Researcher: The target is 6-carboxy-5,6,7,8-tetrahydropterin synthase from Gammaproteobacteria.

Target sequence: MSATYTLKILADFASAHTLRDYPGDCKRMHGHNWKLEVEVTANALNQHGMGMDFKAIKTATRELAKTLDHRYLNDIPPFDEINPTAENIAQFFYQRLSNTLNTDTAKVSGVTVWETDRACVKYSED

Starting nanobody sequence: EVQLLESGGGEVQPGGSLRLSCAASGFTIGKSIMSWYRQAPGKQREWVSVISSKGNTDYAESVKGRFTISRDNAKNTLYLQMSSLRAEDTAVYYCTSLRINRALGNRFIEYWGQGTLVTVKP

In silico complex, binder last:
């Protein structure tokens, strides 16, 4: 078993959402400052000694976050079809960033979404 | 079996237009979230546009106002109308389908086409 490197970057965006079919008065639109942690795990380094360039991870993450920033998430696919929960937002970033960033030696390995300063969800896949 | 077959790529002059098609089989396009991605030589793959089963759309900032995603449910075909094309739009364009598999805890499952090349001449 060889060593691995896990790179992590932070990003954020602000948006509003509504949780459909949620019981009681919690159906109202809510605003959040979402904080994101993106993890990339590499099993080899490139010619510059990097698992992946941090700038590439930051740029991809921030460009994706920009597509949700200052918007009502419920109008943006896939969140027009599934509730924009921290769980589903984490999976959304994981899938989109994997499609952009993954290489043979370095892959997106987890996305953490902080709904508040005190609660987060991490999505990962085996 | 799920298949996505893109067509309509080719060479075009700057400022020109092309329409890409993606014929789907093995599933109903109107019940899926469909997207276009592209990858230029030597660059990372990038998301271009999405259309949901409800018909809601979104676009990457770099193509907003110039590209239009649409579908024809009767033909089970996704489209990307591209106009005001620029050299930086040169890429292989991929059609994708995102399905939500409830048996896997609502996991996103993606299917990809093989791509169609668009070349915008300098």
């Amino acid at each position: 078993m060889s060593a691995t490197y896990t790179l992590k970057i932070l990003a954020d965006f602000a948006s509003a959402h509504t949780l459909r079919d949620y019981p009681g008065d919690c159906k109202r639109m809510h605003g959040h400052n979402w904080k994101l942690e993106v993890e990339v795990t590499a099993n080899a380094l490139n010619q510059h000694g990097m698992g992946m360039d941090f700038k590439a991870i930051k740029t991809a993450t921030r460009e994706l976050a920009k597509t949700l920033d200052h918007r009502y998430l419920n109008d943006i696919p896939p969140f027009d079809e599934i509730n924009p929960t921290a769980e589903n937002i984490a999976q959304f970033f994981y899938q989109r960033l994997s499609n952009t960033l993954n290489t043979d030696t370095a892959k997106v390995s987890g996305v953490t979404v902080w709904e508040t300063d005190r609660a987060c969800v991490k999505y990962s896949e085996d | 079996e799920v298949q996505l077959l893109e067509s309509g790529g080719g060479e075009v002059q700057p400022g020109g237009s092309l329409r890409l098609s993606c014929a789907a089989s093995g599933f109903t396009i109107g019940k899926s979230i469909m997207s276009w991605y592209r990858q230029a030589p030597g660059k990372q793959r990038e998301w271009v546009s999405v259309i949901s089963s409800k018909g809601n759309t979104d676009y990457a900032e770099s193509v907003k106002g110039r590209f239009t995603i649409s579908r024809d449910n009767a033909k089970n075909t996704l489209y990307l109308q591209m106009s005001s094309l620029r050299a930086e739009d040169t890429a292989v364009y991929y059609c994708t389908s995102l399905r939500i598999n409830r048996a896997l805890g609502n996991r996103f499952i993606e299917y990809w086409g093989q791509g169609t090349l668009v070349t915008v001449k300098p």

Modeller: All structures and effects on binding here are computed, and none has been tested experimentally.

Researcher: With each chain numbered sequentially, what do R107E and F108L in the nanobody's CDR3 do?

Modeller: Predicted binding is stronger, and this variant becomes the reference. Arg107 only grazes target Gln91, Tyr123 and Glu125, and Glu107 has no lasting contact. Leu108 keeps the phenylalanine's packing against target Gln91 and Gln95, but loses Pro78, Ile82, Phe92 and a backbone hydrogen bond to Gln91. These contacts don't explain the gain.

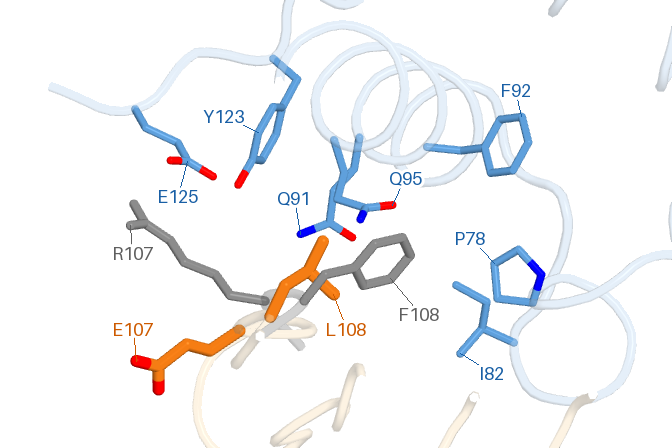
F108L and R107E near target Ile82, Gln91, Phe92 and Gln95, with old side chains gray, new ones orange and target residues blue. Each close-up shows one of several predicted models, with close polar atoms joined by dashes; some don't hold up in repeat predictions, and the text doesn't count them.

Researcher: What about S52G, S53R and D58E in CDR2?

Modeller: Computed binding goes down sharply. In the reference, Ser52 rests on target Pro77 and hydrogen-bonds to Asp80, Ser53 bonds to target Glu81, and Asp58 forms a salt bridge with target Arg71. The variant can't be placed reliably, but losing both small hydroxyl groups beside acidic partners is a plausible cost.

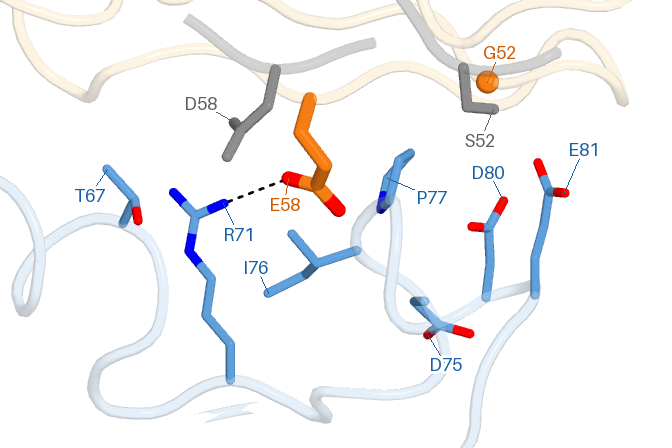
D58E and S52G with target Arg71, Pro77 and Asp80.

Researcher: And S53N, paired with E110H in CDR3?

Modeller: The pair is strongly disfavored by the calculation. It replaces the serine bonded to target Glu81 and the glutamate bonded to target Gln95 and Asn99. Both new side chains can form hydrogen bonds, so geometry may be the problem, though their contacts are uncertain.

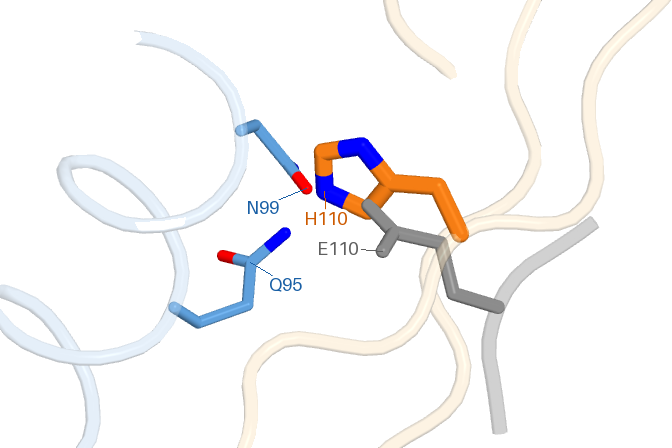
E110H laid onto the reference pose, beside target Gln95 and Asn99.

Researcher: How do two aromatic changes in CDR3, L98F and I100F, fare?

Modeller: They are predicted to diminish binding greatly. Leu98 only brushes target Gln95, while Ile100 makes a hydrophobic contact with target Ile82. The rings may be too bulky, but there is no dependable structure to confirm that.

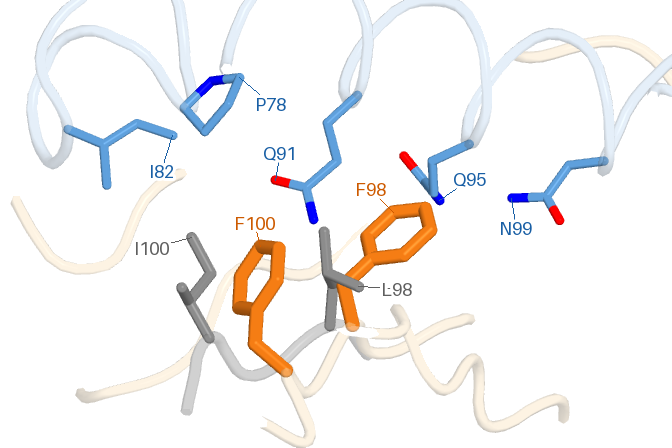
I100F and L98F overlaid on the reference pose, near target Pro78, Ile82 and Gln95.

Researcher: What happens with R99E, R102K and L108F, all in CDR3?

Modeller: Predicted binding is weaker. Neither residue at nanobody position 99 holds a target contact, Lys102 keeps the arginine's hydrogen bond to the backbone of target Glu81, and Phe108 adds target Ile82 to its packing on Gln91 and Gln95. The contacts leave the loss unexplained.

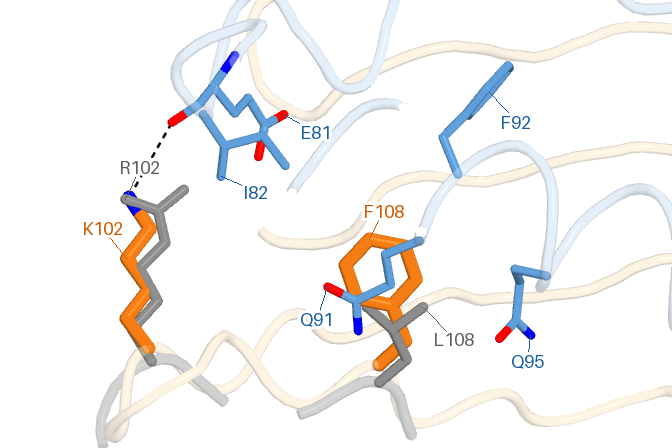
L108F and R102K with target Glu81, Ile82, Gln91 and Gln95.

Researcher: Suppose side chains shrink in both CDR2 and CDR3, with S53G, I100V and R102A?

Modeller: That is predicted to be highly deleterious. Ser53 and Arg102 both hydrogen-bond to target Glu81, and Ile100 touches neighboring Ile82 on the target. No clear binding mode emerges, perhaps because the shorter residues loosen the hold on this target loop from several sides.

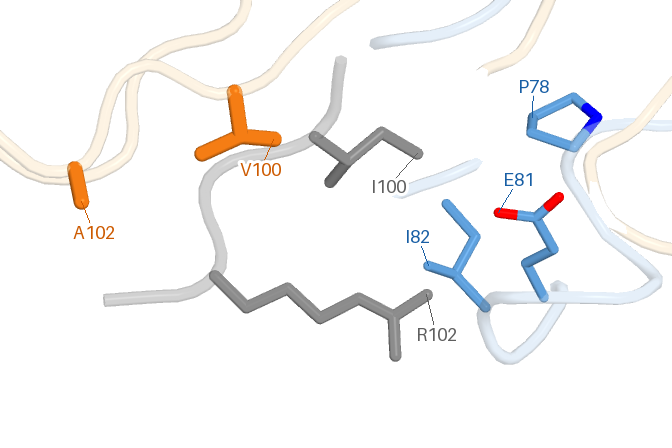
I100V and R102A placed on the reference pose, by target Pro78, Glu81 and Ile82.

Researcher: What does N56D in CDR2 do together with L108G?

Modeller: Computed binding drops steeply, and the variant's position is uncertain. Asn56 lies against target Pro77 and Asp80 and hydrogen-bonds to the latter, so an aspartate could bring two negative charges together. Glycine also removes the side chain that meets target Gln91 and Gln95. Either change could be responsible.

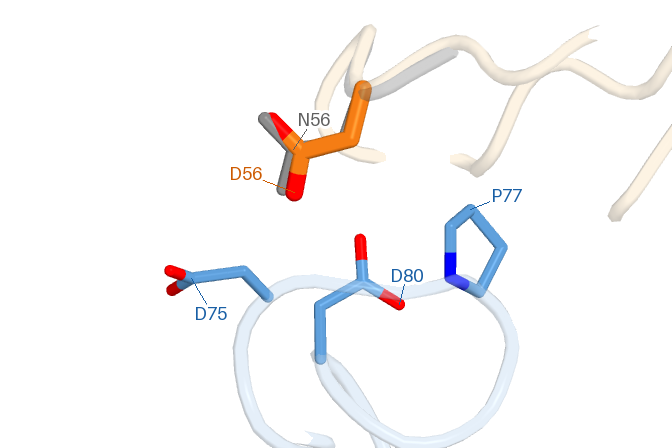
N56D set on the reference pose, with target Asp75, Pro77 and Asp80.

Researcher: How about I29V in CDR1, with D58N and L108F?

Modeller: This set is predicted to boost binding, and all three changes enter the reference. Asn58 trades the aspartate's salt bridge for hydrogen bonds to target Arg71 and the backbone of Thr67, plus packing against Ile76. Its amide can both donate and accept hydrogen bonds, which may suit this spot.

Nanobody residue 29 has no steady contact before or after, and Phe108 meets target Gln91 and Gln95 as leucine does. In the framework, Trp47 gains contact with target Thr67, while Lys64 approaches the like-charged target Arg71. The contacts point to D58N, but the trial doesn't isolate it.

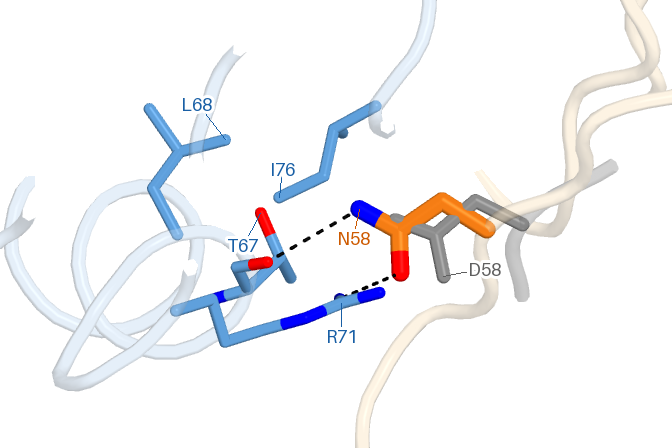
D58N among target Thr67, Leu68, Arg71 and Ile76.

Researcher: From that reference, what follows from R102A and F108L?

Modeller: Predicted binding is much weaker. Ala102 loses the arginine's bond to the backbone of target Glu81 and its packing on Ile82. Leu108 keeps target Gln91 but loses Gln95. Nanobody Ile100 also leaves target Ile82, and Asn106 loses its bond to target Asn88, suggesting that the CDR3 contacts support one another.

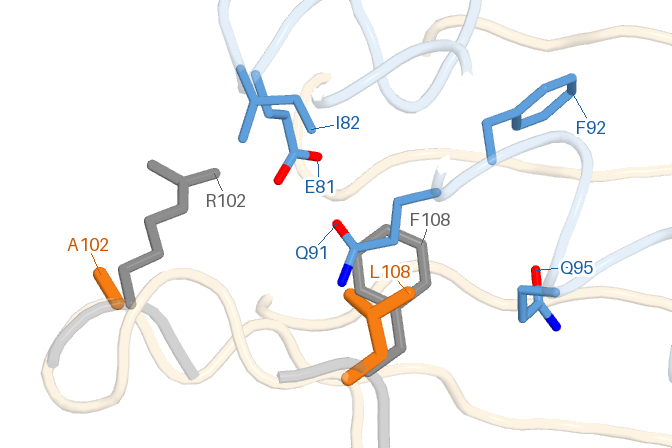
F108L and R102A beside target Glu81, Ile82, Gln91 and Gln95.

Researcher: And R102E, N106G and F108W in the same loop?

Modeller: The calculation strongly disfavors them and yields no trustworthy arrangement. A glutamate side chain can't donate a hydrogen bond to the backbone of target Glu81 as arginine can. Glycine removes the amide that bonds to target Asn88, and tryptophan needs more room against target Gln91 and Gln95. Any of these might contribute.

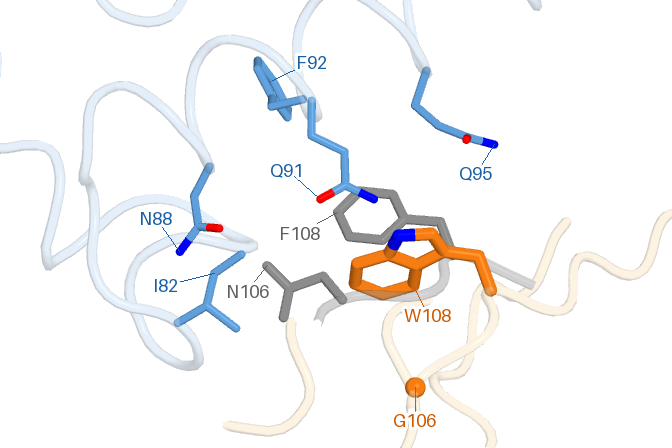
F108W and N106G laid onto the reference pose, near target Asn88, Gln91 and Gln95.

Researcher: What is the effect of N56Y with I100V?

Modeller: Computed binding goes far down. Tyrosine may not fit where the compact Asn56 meets target Pro77 and Asp80, and valine has less reach toward target Ile82. Both are inferences from the reference, since the new contacts are unresolved.

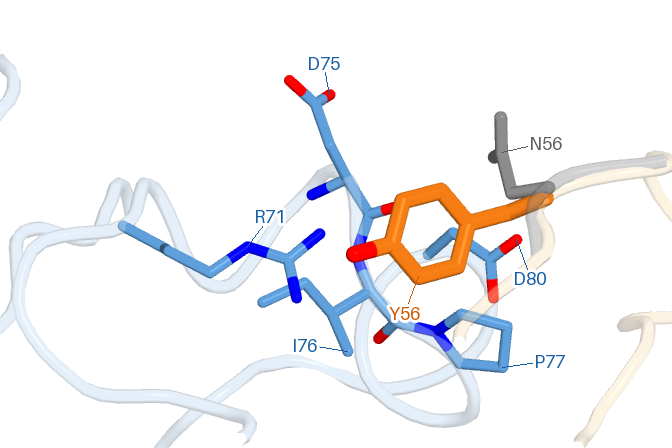
N56Y overlaid on the reference pose, with target Arg71, Pro77 and Asp80.

Researcher: How does the trial with N58V and F108Y turn out?

Modeller: It is predicted to be very deleterious, with no reliable placement. Valine's side chain can't reproduce the hydrogen bonds from Asn58 to target Thr67 and Arg71. Tyrosine adds a hydroxyl to the ring lying against target Gln91 and Gln95, but its share of the loss is unknown.

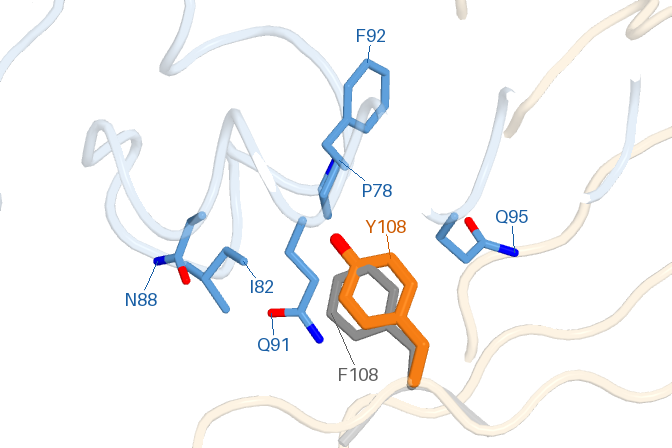
F108Y with target Ile82, Asn88, Gln91 and Gln95.

Researcher: What about two acidic changes, N58D and R102E?

Modeller: Predicted binding is far weaker, and the geometry is uncertain. Asn58 contacts target Thr67, Arg71 and Ile76, but earlier references accommodate aspartate there. That casts suspicion on R102E, which puts a negative charge where arginine holds target Glu81 and Ile82, although the effects aren't separated.

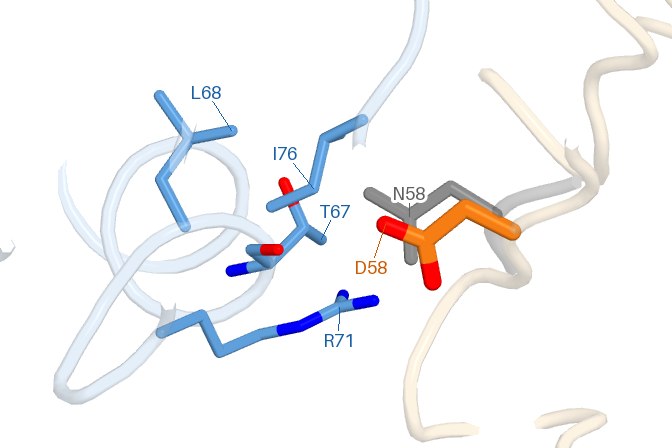
N58D placed on the reference pose, by target Thr67, Arg71 and Ile76.

Researcher: And I100L with F108T?

Modeller: They are predicted to diminish binding markedly. Leucine matches isoleucine in size but branches differently, which may matter against target Ile82. Threonine offers target Gln91 and Gln95 less surface than a phenyl ring. The modeled complex is too uncertain to check either idea.

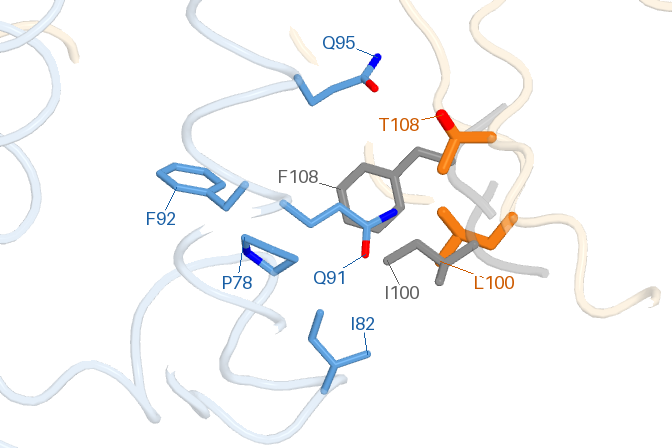
F108T and I100L set on the reference pose, near target Ile82, Gln91 and Gln95.

Researcher: What if CDR3 takes I100V, R102M and F108W?

Modeller: That combination is heavily disfavored by the calculation, and no convincing pose appears. Valine trims the side chain touching target Ile82, methionine lacks arginine's donors for the backbone of target Glu81, and tryptophan enlarges the ring at target Gln91 and Gln95. Hydrophobic character alone seems insufficient here.

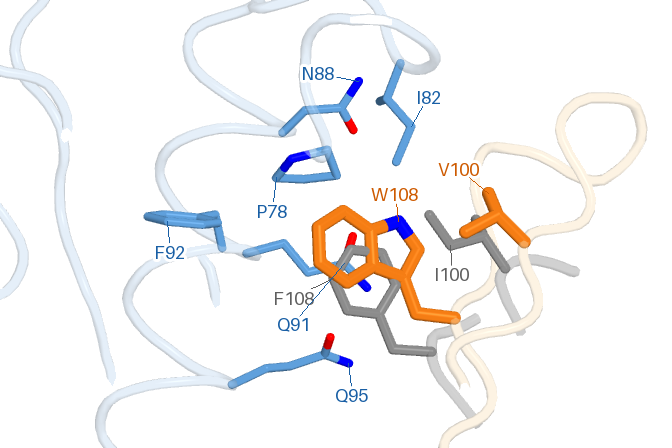
F108W and I100V with target Pro78, Ile82, Gln91 and Gln95.

Researcher: How do N58D, I100Y and R102K compare with the reference?

Modeller: Computed binding falls a long way. The changes alter the amide bonded to target Thr67 and Arg71, along with both residues that lean on target Ile82. Tyrosine might crowd that patch, but the variant's contacts can't be assigned.

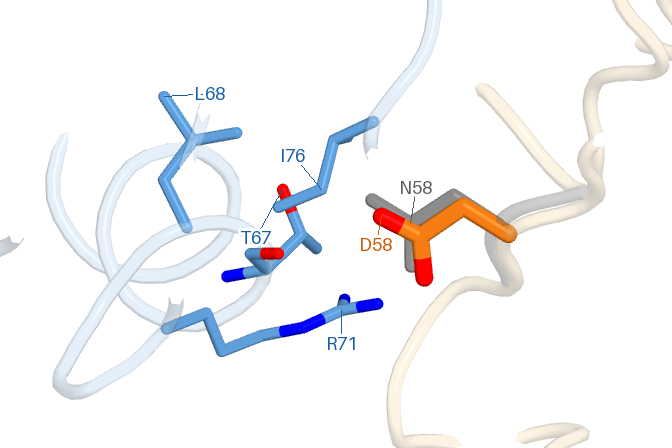
N58D overlaid on the reference pose, among target Thr67, Leu68, Arg71 and Ile76.

Researcher: What comes of N58L, R99E and N106G?

Modeller: A large drop in binding is predicted, without a well-defined complex. Arg99 has no persistent target contact. The two asparagines offer a likelier explanation, as their replacements lack the amides that bond to target Thr67, Arg71 and Asn88.

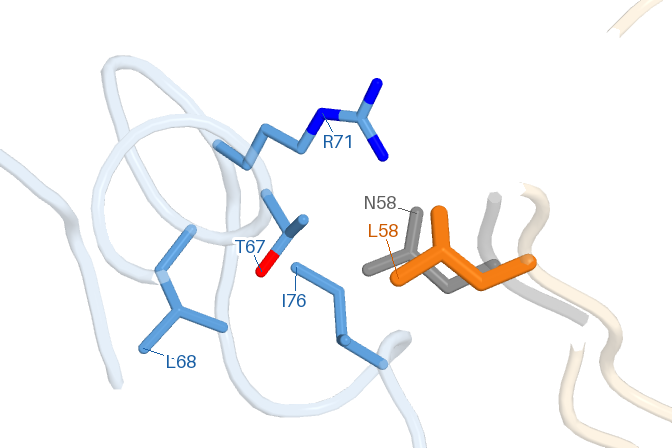
N58L beside target Thr67, Leu68, Arg71 and Ile76.

Researcher: And N58D with only R102K?

Modeller: Predicted binding is much weaker, and the nanobody shifts on the target. Asp58 regains the salt bridge to target Arg71 but loses Thr67 and Ile76. Lys102 keeps the bond to the backbone of target Glu81 but loses Ile82. Charge pairing apparently doesn't make up for what the amide and the arginine together provide.

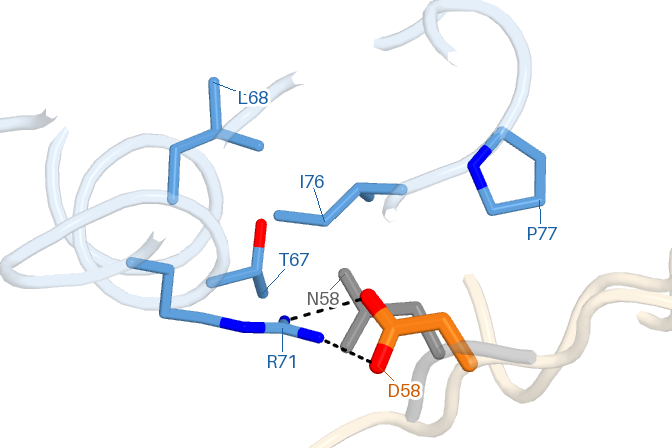
N58D with target Thr67, Arg71, Ile76 and Pro77.

Researcher: Which design ranks highest overall?

Modeller: The reference from the trial of I29V, D58N and L108F. It differs from the start by I29V, D58N and R107E, since position 108 returns to phenylalanine. Its predicted binding is far stronger than the start's, with moderate confidence in the interface.

Its sequence is: EVQLLESGGGEVQPGGSLRLSCAASGFTVGKSIMSWYRQAPGKQREWVSVISSKGNTNYAESVKGRFTISRDNAKNTLYLQMSSLRAEDTAVYYCTSLRINRALGNEFIEYWGQGTLVTVKP

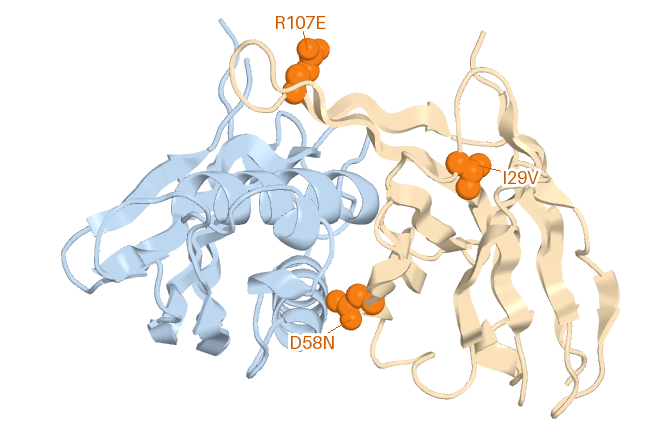
The whole final complex, with the target pale blue, the nanobody pale orange and side chains that differ from the start as orange spheres.

Researcher: What does this target want from a binder?

Modeller: In CDR2, the predictions favor compact, neutral hydrogen-bonding side chains: Ser52, Ser53 and Asn56 at target Asp80 and Glu81, and Asn58 at target Thr67, Arg71 and Ile76.

In CDR3, they favor branched, hydrophobic Ile100 on target Ile82, and Arg102 both packing there and bonding to the backbone of Glu81. Asn106 supplies an amide for target Asn88, and Glu110 accepts bonds from target Gln95 and Asn99. Phe108 covers target Gln91 and Gln95, though leucine also serves in an earlier reference. Nanobody Ile33, Tyr37, Trp47, Val50 and Trp112 add packing, but no trial varies them.

The predictions argue against stripping those polar groups, reshaping Ile100, replacing Arg102, or placing acids beside target Asp80 and Glu81. Every trial combines changes, so each preference for a single position remains an inference.